# Side-chain swaps in a minibinder against hydroxyacylglutathione hydrolase

The target is hydroxyacylglutathione hydrolase from Bacilli.

Target sequence: MKLNAIPALADNYIWVWSQGDEAIIVDPGEAKPVLDYLEEHNLKAGAILITHVHADHIDGMGEIVAQYPNAKTYGPKEVSHLVDTVLKDGDIIELYGSQIEVFLTGGHTEDHISYLVDKQHLLSGDALFSAGCGRVFTGDYKAQYKSMVFFRSLADDVKVYAGHEYTLTNLQFALTQTTDVFVKDYYDKTKALVEQGLPSLPSTIGVEKQINVFLMAKDVQEFTRLRNLKDNF

Starting binder sequence: SEEERRRLMALVRQIIQEMWQRYPPSVILLFWNLSWEIMERFSLEEAERYLRRILAEVRAGPSEEEMREYLRRVLEEVRAR

A model of the two together, with the target as the first chain:
């Protein structure tokens, strides 16, 4: 299985993979790049998975469904008016031969969910970024910290497919918090990729354990301190 | 209820499927946006009544231009309430 990044809007990634001619599309915040991708690769929209309610993750849905009326749509309670199937923590779905586990990973939004595909591919939306995490718009830092505990419990070889290209900015912050040479080297490599127009994603949980100060925060107090520092950075 | 929500989403999908056979995606998008406003503004019972009116109109087979005008009129009605 290979997940492909479709760049969208200013810095979003719409993740897609396919089985036969059926594509599974994650967080289509913009329709046109998805429709172009589907046409170029002779694919149909088979399913759409939503992580959370923010416009830059959902606004392409209507146009995609209008063109592919058989597309099956899934998402958390907060998008219940947009989707065929509402998913909650612990749900498991089967799509085109893949098993997808659903986890509540709230904090960024109340009902934010993440998808773990075939125990190997984590679609983390805006809950976990490479070297960072989403802003805690809910004010519920305990929920976002619980999400970090969940993510760091995953196997090191699990790949992380986050919703935005924020890795360089996140690493700039991380370098104010650590002198670890690995983080500096990772920043330099990431900078080179991004300057060439290449994505910094996917990452892995193993790499994130070395570069992501939010993922590895010892407790909710340290997590909250780091998040507040980053918000003012 | 969740069962009622699923039934309404199935009705939305039925309308989209029937429209797909007659209208371009831009008309289907008008309906999609209208269905969102209906579902947000009204009880599930009232939303169903609106959706069934729209389904009946689709089945009556109006031209593309007539359907666009119909959907815009329903949207105006929805927003006025």

Every structure and binding effect here is a computed prediction, and none comes from an experiment.

Mutant 1. The starting binder is the first parent sequence, the one to beat. Its Arg5, on helix 1, hydrogen-bonds to the backbone of target Ser80, Val83 and Asp84 and rests against Ser80 and Val86. What's the verdict on Arg5Phe? Result: Unfavourable, with much weaker predicted binding. No reliable bound arrangement emerges, probably because a phenyl ring cannot donate the hydrogen bonds that arginine supplies.

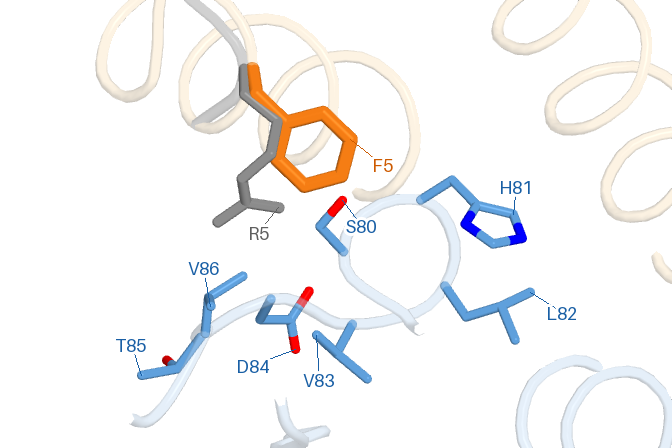
Arg5Phe laid onto the parent's pose near target Ser80, Val83, Asp84 and Val86, with the old side chain gray, the new one orange and target residues blue. These views use one predicted model apiece and draw its polar contacts as dashes; a bond that most other predictions lack is treated as absent in the text.

Mutant 2. Binder Arg13, also on helix 1, hydrogen-bonds to the backbone of target Pro69 and Ala71 and forms a salt bridge with Asp84. What does Arg13Glu do to binding? Result: It is predicted to weaken binding sharply. The mutant cannot be placed on the target with confidence. Glutamate would put a negative charge beside Asp84, likely turning attraction into repulsion.

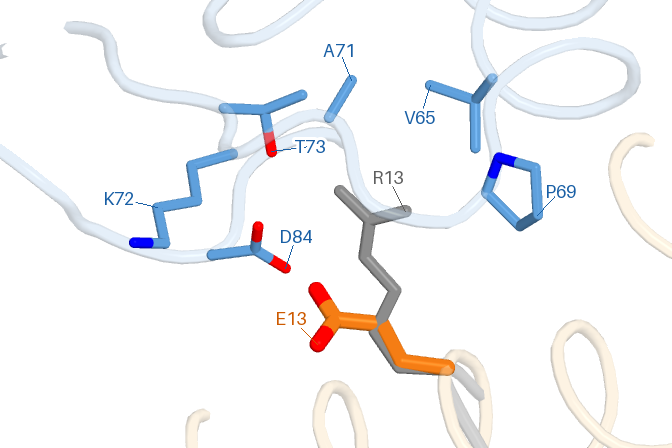
Arg13Glu laid onto the parent's pose, with target Pro69, Ala71 and Asp84.

Mutant 3. On binder helix 2, Ile28 sits against Ala66 in a target helix. How would Ile28Trp change the interaction with the target? Result: It would be expected to weaken it greatly. The model finds no convincing complex, perhaps because the bulky indole does not fit where these helices meet.

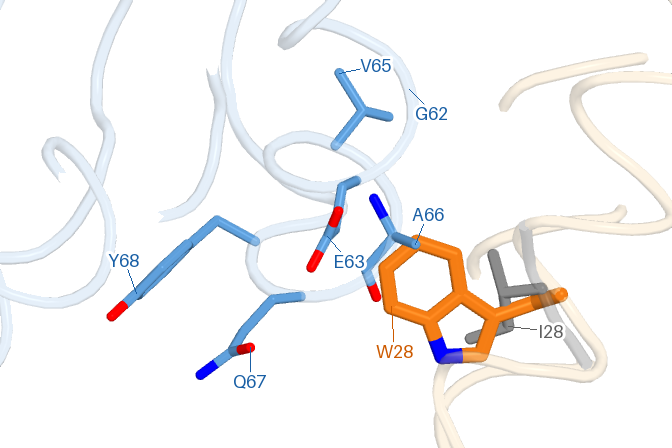
Ile28Trp laid onto the parent's pose beside target Val65, Ala66 and Gln67.

Mutant 4. Ile16, on binder helix 1, touches Pro69 in a target loop. Does Ile16Thr make this a weaker binder? Result: No, predicted binding is about the same, and the parent sequence stays. The binder does dock differently, with Thr16 touching target Leu9 and hydrogen-bonding to its backbone. The tie therefore says little about whether threonine suits the original site.

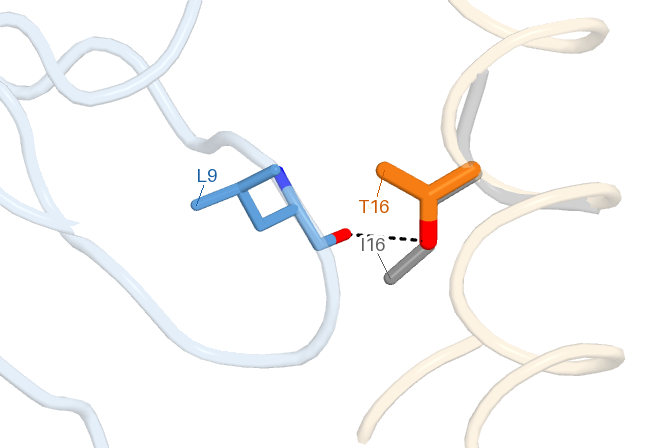
Ile16Thr beside target Leu9, with the parent binder laid onto the new pose.

Mutant 5. Binder Arg13 links the backbone of target Pro69 and Ala71 with the charge of Asp84. Would Arg13Lys tighten or loosen the grip on the target? Result: Loosen it considerably, by prediction. Although the positive charge remains, no trustworthy pose does. Arginine's broad guanidinium group can reach several partners together, which lysine's single amine probably cannot manage here.

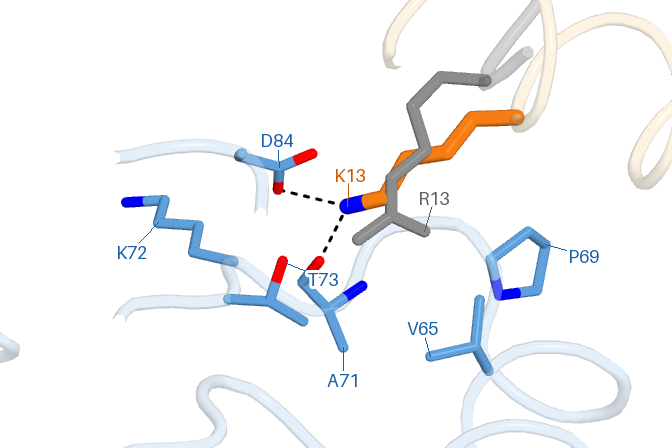
Arg13Lys with target Pro69, Ala71 and Asp84.

Mutant 6. Val12, on binder helix 1, makes no lasting contact with the target. What's the verdict on Val12Arg? Result: Favourable, with a large gain in predicted binding. Arg12 hydrogen-bonds to the backbone of target Leu82 and forms a salt bridge with Asp84. The longer side chain appears to reach polar partners that valine cannot use. This mutant becomes the parent sequence.

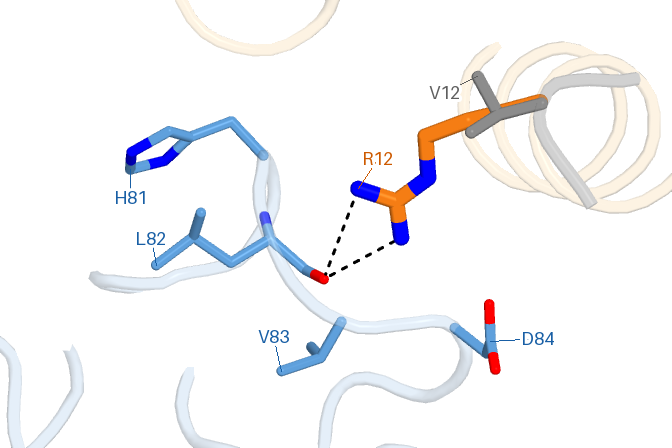
Val12Arg with target His81, Leu82, Val83 and Asp84.

Mutant 7. Trp36, on binder helix 2, lies against target Ile58, His81 and Leu82. What does Trp36Leu do to binding? Result: It strengthens modelled binding. Leu36 gives up Ile58 but keeps His81 and Leu82, while binder Arg12 gains a hydrogen bond to the His81 backbone. A smaller hydrophobic side chain may let this region settle more snugly. The swap joins Val12Arg in the parent sequence.

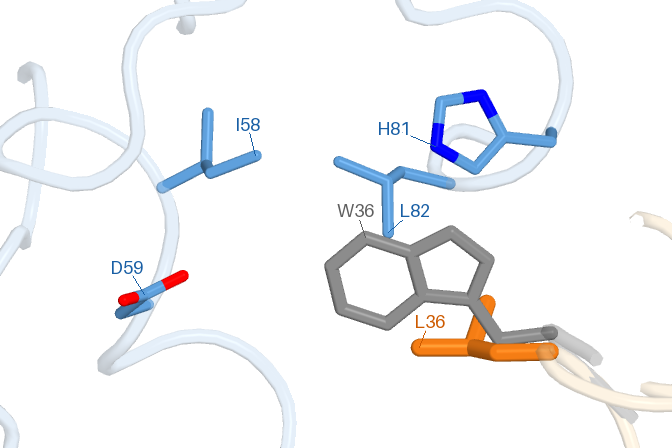
Trp36Leu with target Ile58, His81 and Leu82.

Mutant 8. Pro25, early in binder helix 2, nestles against target Ala66 and Gln67. How would Pro25Asp change the interaction? Result: It would weaken it severely, according to the prediction. The binder adopts another pose, where Asp25 touches target Tyr187 and Lys191, making a hydrogen bond to the first and a salt bridge to the second. A carboxylate may be poorly suited to the original spot against nonpolar Ala66.

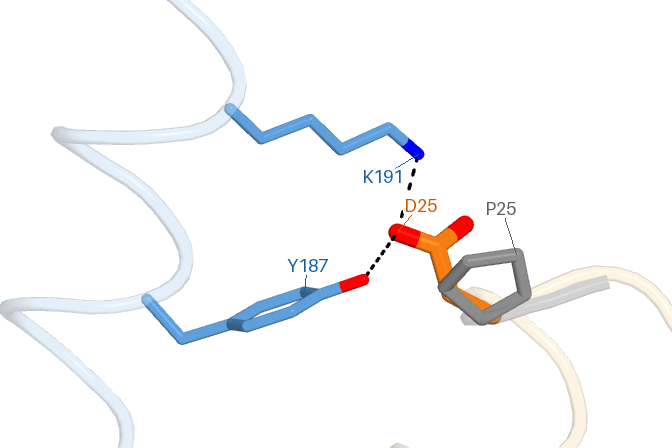
Pro25Asp near target Tyr187 and Lys191, with the parent binder laid onto the new pose.

Mutant 9. Binder Arg12 hydrogen-bonds to the backbone of target His81 and Leu82, and binder Leu36 touches the same pair. Do Arg12Glu and Leu36Pro together make this a weaker binder? Result: Yes, far weaker in the computation. No dependable docking remains. Glutamate could repel target Asp84 and proline could disrupt binder helix 2, but their effects cannot be separated here.

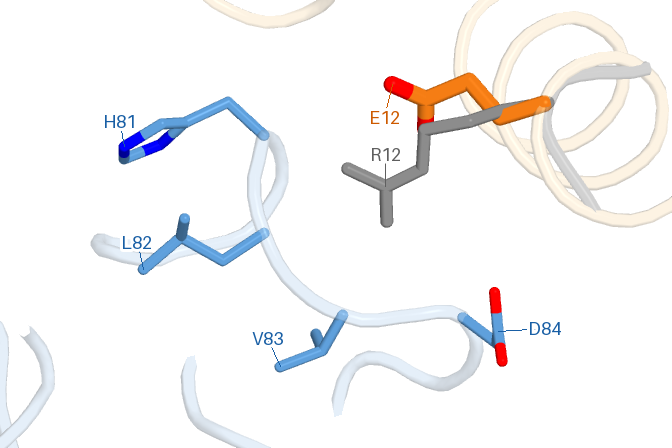
Arg12Glu laid onto the parent's pose, with target His81, Leu82 and Asp84.

Mutant 10. Binder Ile28 still leans on target Ala66. Would Ile28Tyr tighten or loosen the grip? Result: Loosen it a great deal, the prediction says. As with tryptophan, the complex has no well-defined arrangement, suggesting that a large aromatic ring is a poor match for this position.

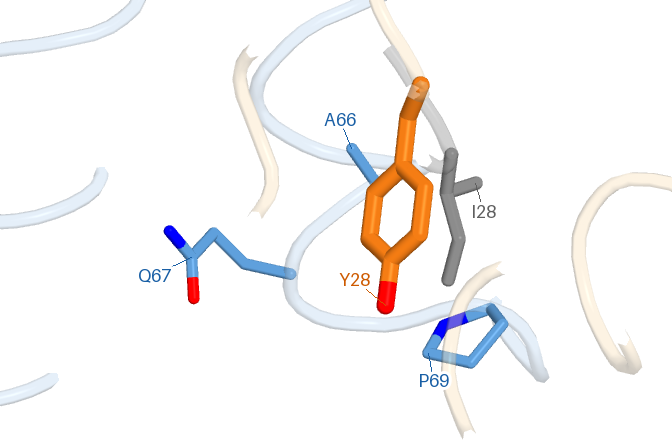
Ile28Tyr with target Ala66, Gln67 and Pro69.

Mutant 11. Leu29, on binder helix 2, covers Gly62 and Glu63 in the facing target helix. What's the verdict on Leu29Phe? Result: Unfavourable, with a steep drop in predicted binding. Phe29 touches the same residues, so the contacts alone do not explain the loss.

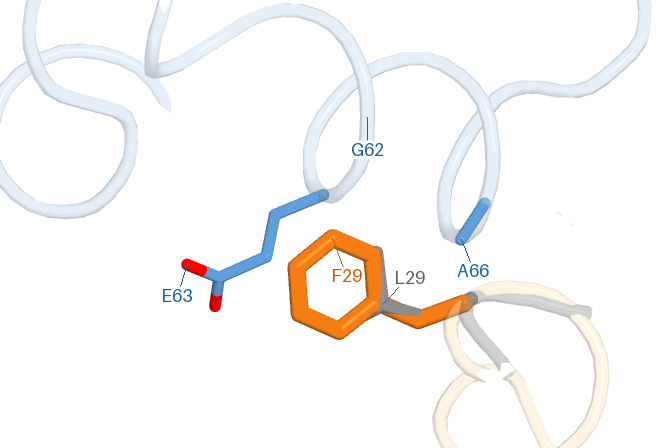
Leu29Phe with target Gly62, Glu63 and Ala66.

Mutant 12. Met9, on binder helix 1, rests against target Asp84. What does Met9Tyr do to binding? Result: It greatly weakens computed binding. Tyr9 touches target Ser80 and His81 and hydrogen-bonds to the Ser80 backbone, but binder Arg5 loses its bonds to the backbone of Ser80, Val83 and Asp84. The ring seems to gain its contacts by displacing a more valuable neighbour.

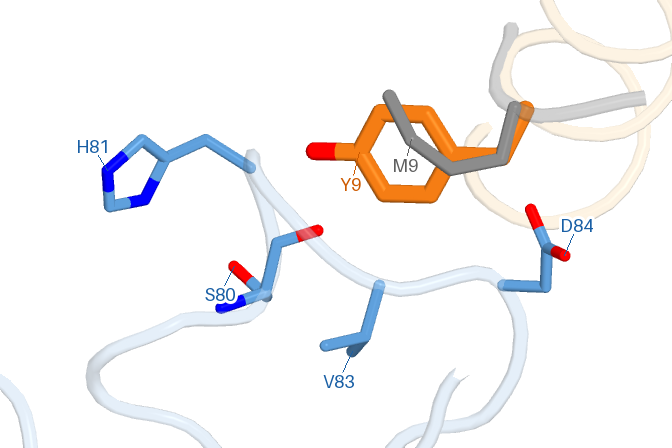
Met9Tyr with target Ser80, His81, Val83 and Asp84.

Mutant 13. Binder Ile28 presents a branched side chain to target Ala66. How would Ile28Met change the interaction? Result: It would be expected to weaken it substantially. Met28 still touches Ala66, so no lost contact accounts for this. Taken with the aromatic swaps, it suggests that isoleucine's compact shape matters beyond its hydrophobicity.

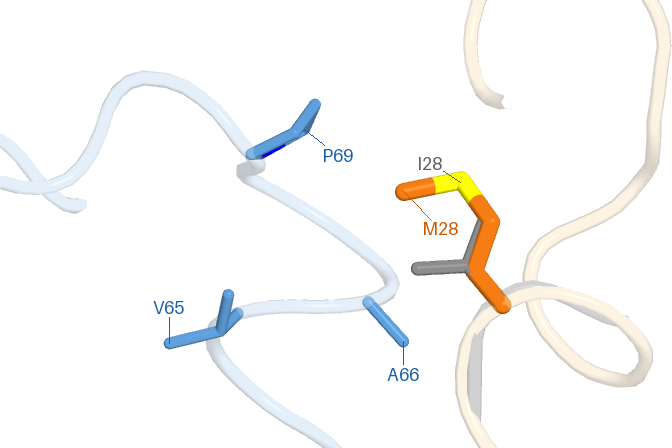
Ile28Met with target Val65, Ala66 and Pro69.

Mutant 14. Binder Pro25 meets target Ala66 and Gln67, while binder Leu36 meets His81 and Leu82. Do Pro25Val and Leu36Tyr together make this a weaker binder? Result: Yes, predicted binding is weaker. Both positions keep their partners, and binder Trp20 gains a hydrogen bond to the Gln67 backbone. However, binder Gln17 loses its bond to the backbone of target Pro69, and binder Leu29 leaves target Glu63. Either swap, or both, may shift how the helices sit.

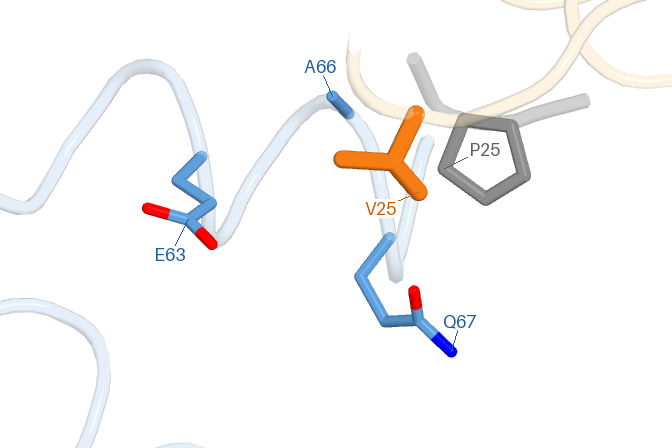
Pro25Val with target Glu63, Ala66 and Gln67.

Mutant 15. Binder Arg13 continues to hold the backbone of target Pro69 and Ala71 and to pair with Asp84. Would Arg13Gln tighten or loosen the grip? Result: Loosen it, in the model. Gln13 keeps the Pro69 hydrogen bond, but the Ala71 bond and the salt bridge disappear, which likely explains the decline. The penalty is milder than for lysine or glutamate, though those were tested in a different parent sequence.

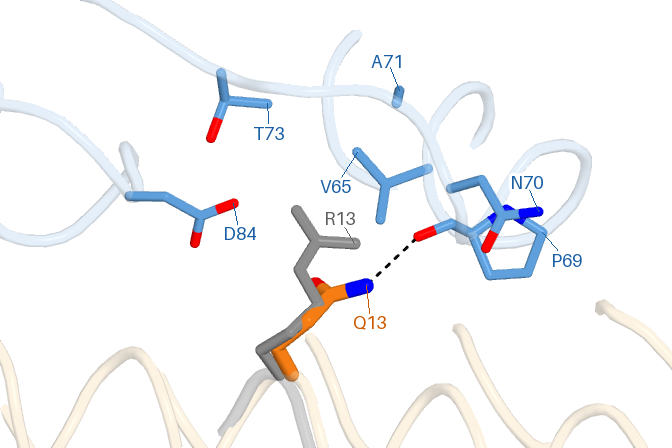
Arg13Gln with target Pro69, Ala71 and Asp84.

Mutant 16. Trp32, on binder helix 2, spreads across target Met61, Gly62, Val65 and Leu82. What's the verdict on Trp32Val? Result: Unfavourable, with far weaker binding expected. The binder has no clear placement on the target. Valine is probably too small to cover this broad nonpolar patch.

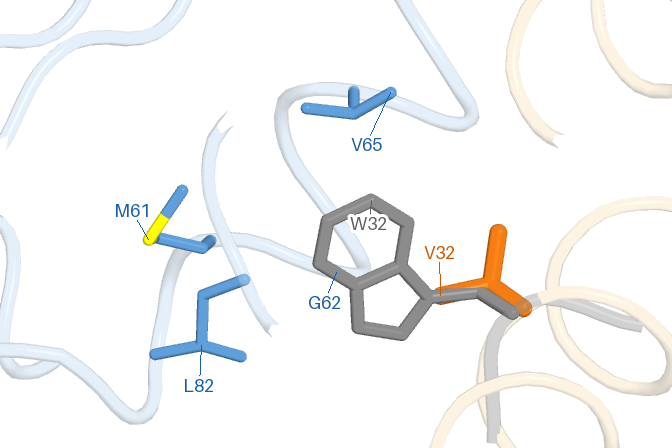
Trp32Val laid onto the parent's pose, with target Met61, Gly62, Val65 and Leu82.

Mutant 17. Trp20, on binder helix 1, now touches target Pro69 and Asn70, while Leu75, on binder helix 4, has no consistent target contact. What do Trp20Ala and Leu75Gly do to binding? Result: Together they strengthen predicted binding. Ala20 keeps Pro69, Gly75 stays out of the interface, and binder Ile16 gains contact with target Val65. Removing bulk may let helix 1 sit closer, but neither swap is tested alone. Both enter the parent sequence.

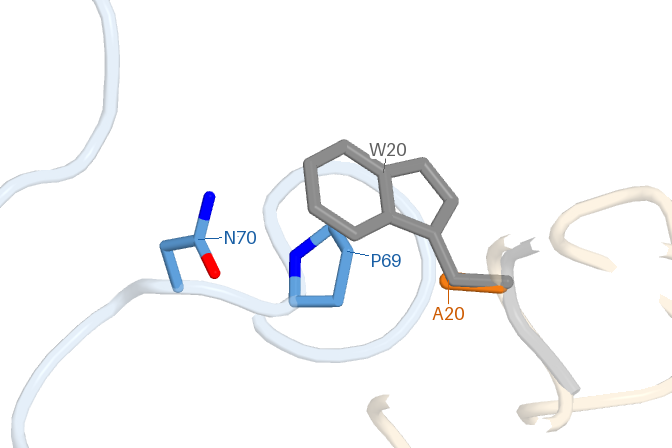
Trp20Ala with target Pro69 and Asn70.

Mutant 18. Binder Pro25 remains against target Ala66 and Gln67. How would Pro25Trp change the interaction? Result: It would weaken it, by prediction. Trp25 keeps both partners and adds target Glu63, and binder Met9 picks up target Asp84. Meanwhile, binder Ile16 loses target Val65 and binder Leu29 loses Glu63. The large ring may be disturbing the packing around it.

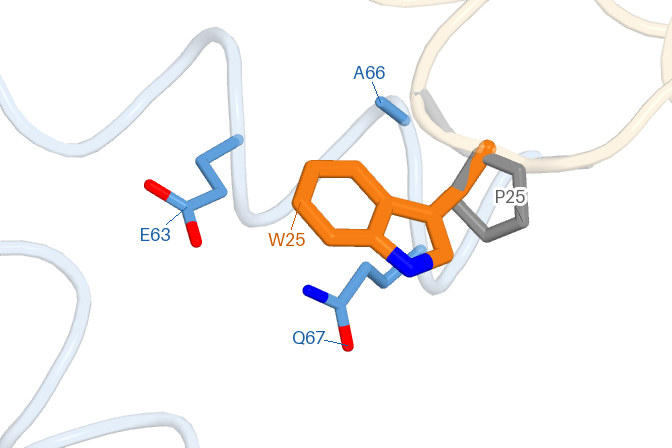
Pro25Trp with target Glu63, Ala66 and Gln67.

The best design is mutant 17, which carries Val12Arg, Trp20Ala, Trp36Leu and Leu75Gly. Its complex is modelled with confidence, and its predicted binding is far better than that of the starting binder.

Final binder sequence: SEEERRRLMALRRQIIQEMAQRYPPSVILLFWNLSLEIMERFSLEEAERYLRRILAEVRAGPSEEEMREYLRRVGEEVRAR

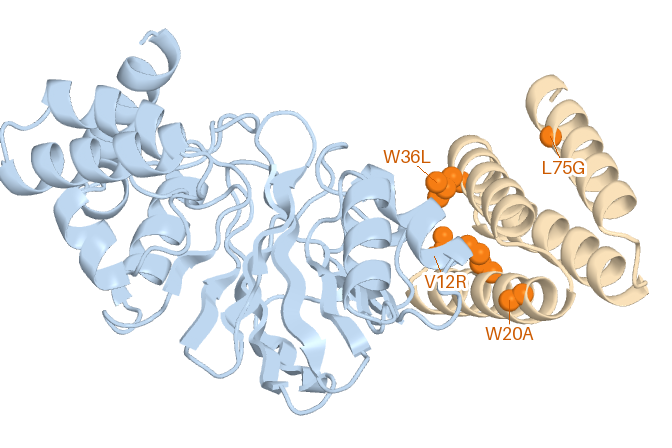
The whole final complex, with the target pale blue, the binder pale orange and the side chains that differ from the start as orange spheres.

So what does this target want from a binder? On helix 1, the predictions favour arginines at positions 5, 12 and 13. Arg5 and Arg12 hydrogen-bond to the target backbone between Ser80 and Asp84, Arg13 does so at Pro69 and Ala71, and both Arg12 and Arg13 pair with the charge of Asp84. Binder Ile16 and Gln17 add packing and hydrogen bonds around target Pro69.

On helix 2, the predictions favour nonpolar side chains of particular shapes: broad Trp32 over target Met61, Gly62 and Val65, compact Pro25 and Ile28 against Ala66, and Leu29 over Gly62 and Glu63. Leucine does better than tryptophan at binder position 36, while alanine at 20 has support only alongside Leu75Gly.

The predictions argue against replacing the arginines, even with lysine at 13, and against shrinking Trp32. They also disfavour aspartate at 25, methionine at 28, and the aromatic rings tried at 9, 25, 28 and 29. A side chain that gains contacts can still lower predicted binding, so check what its neighbours lose.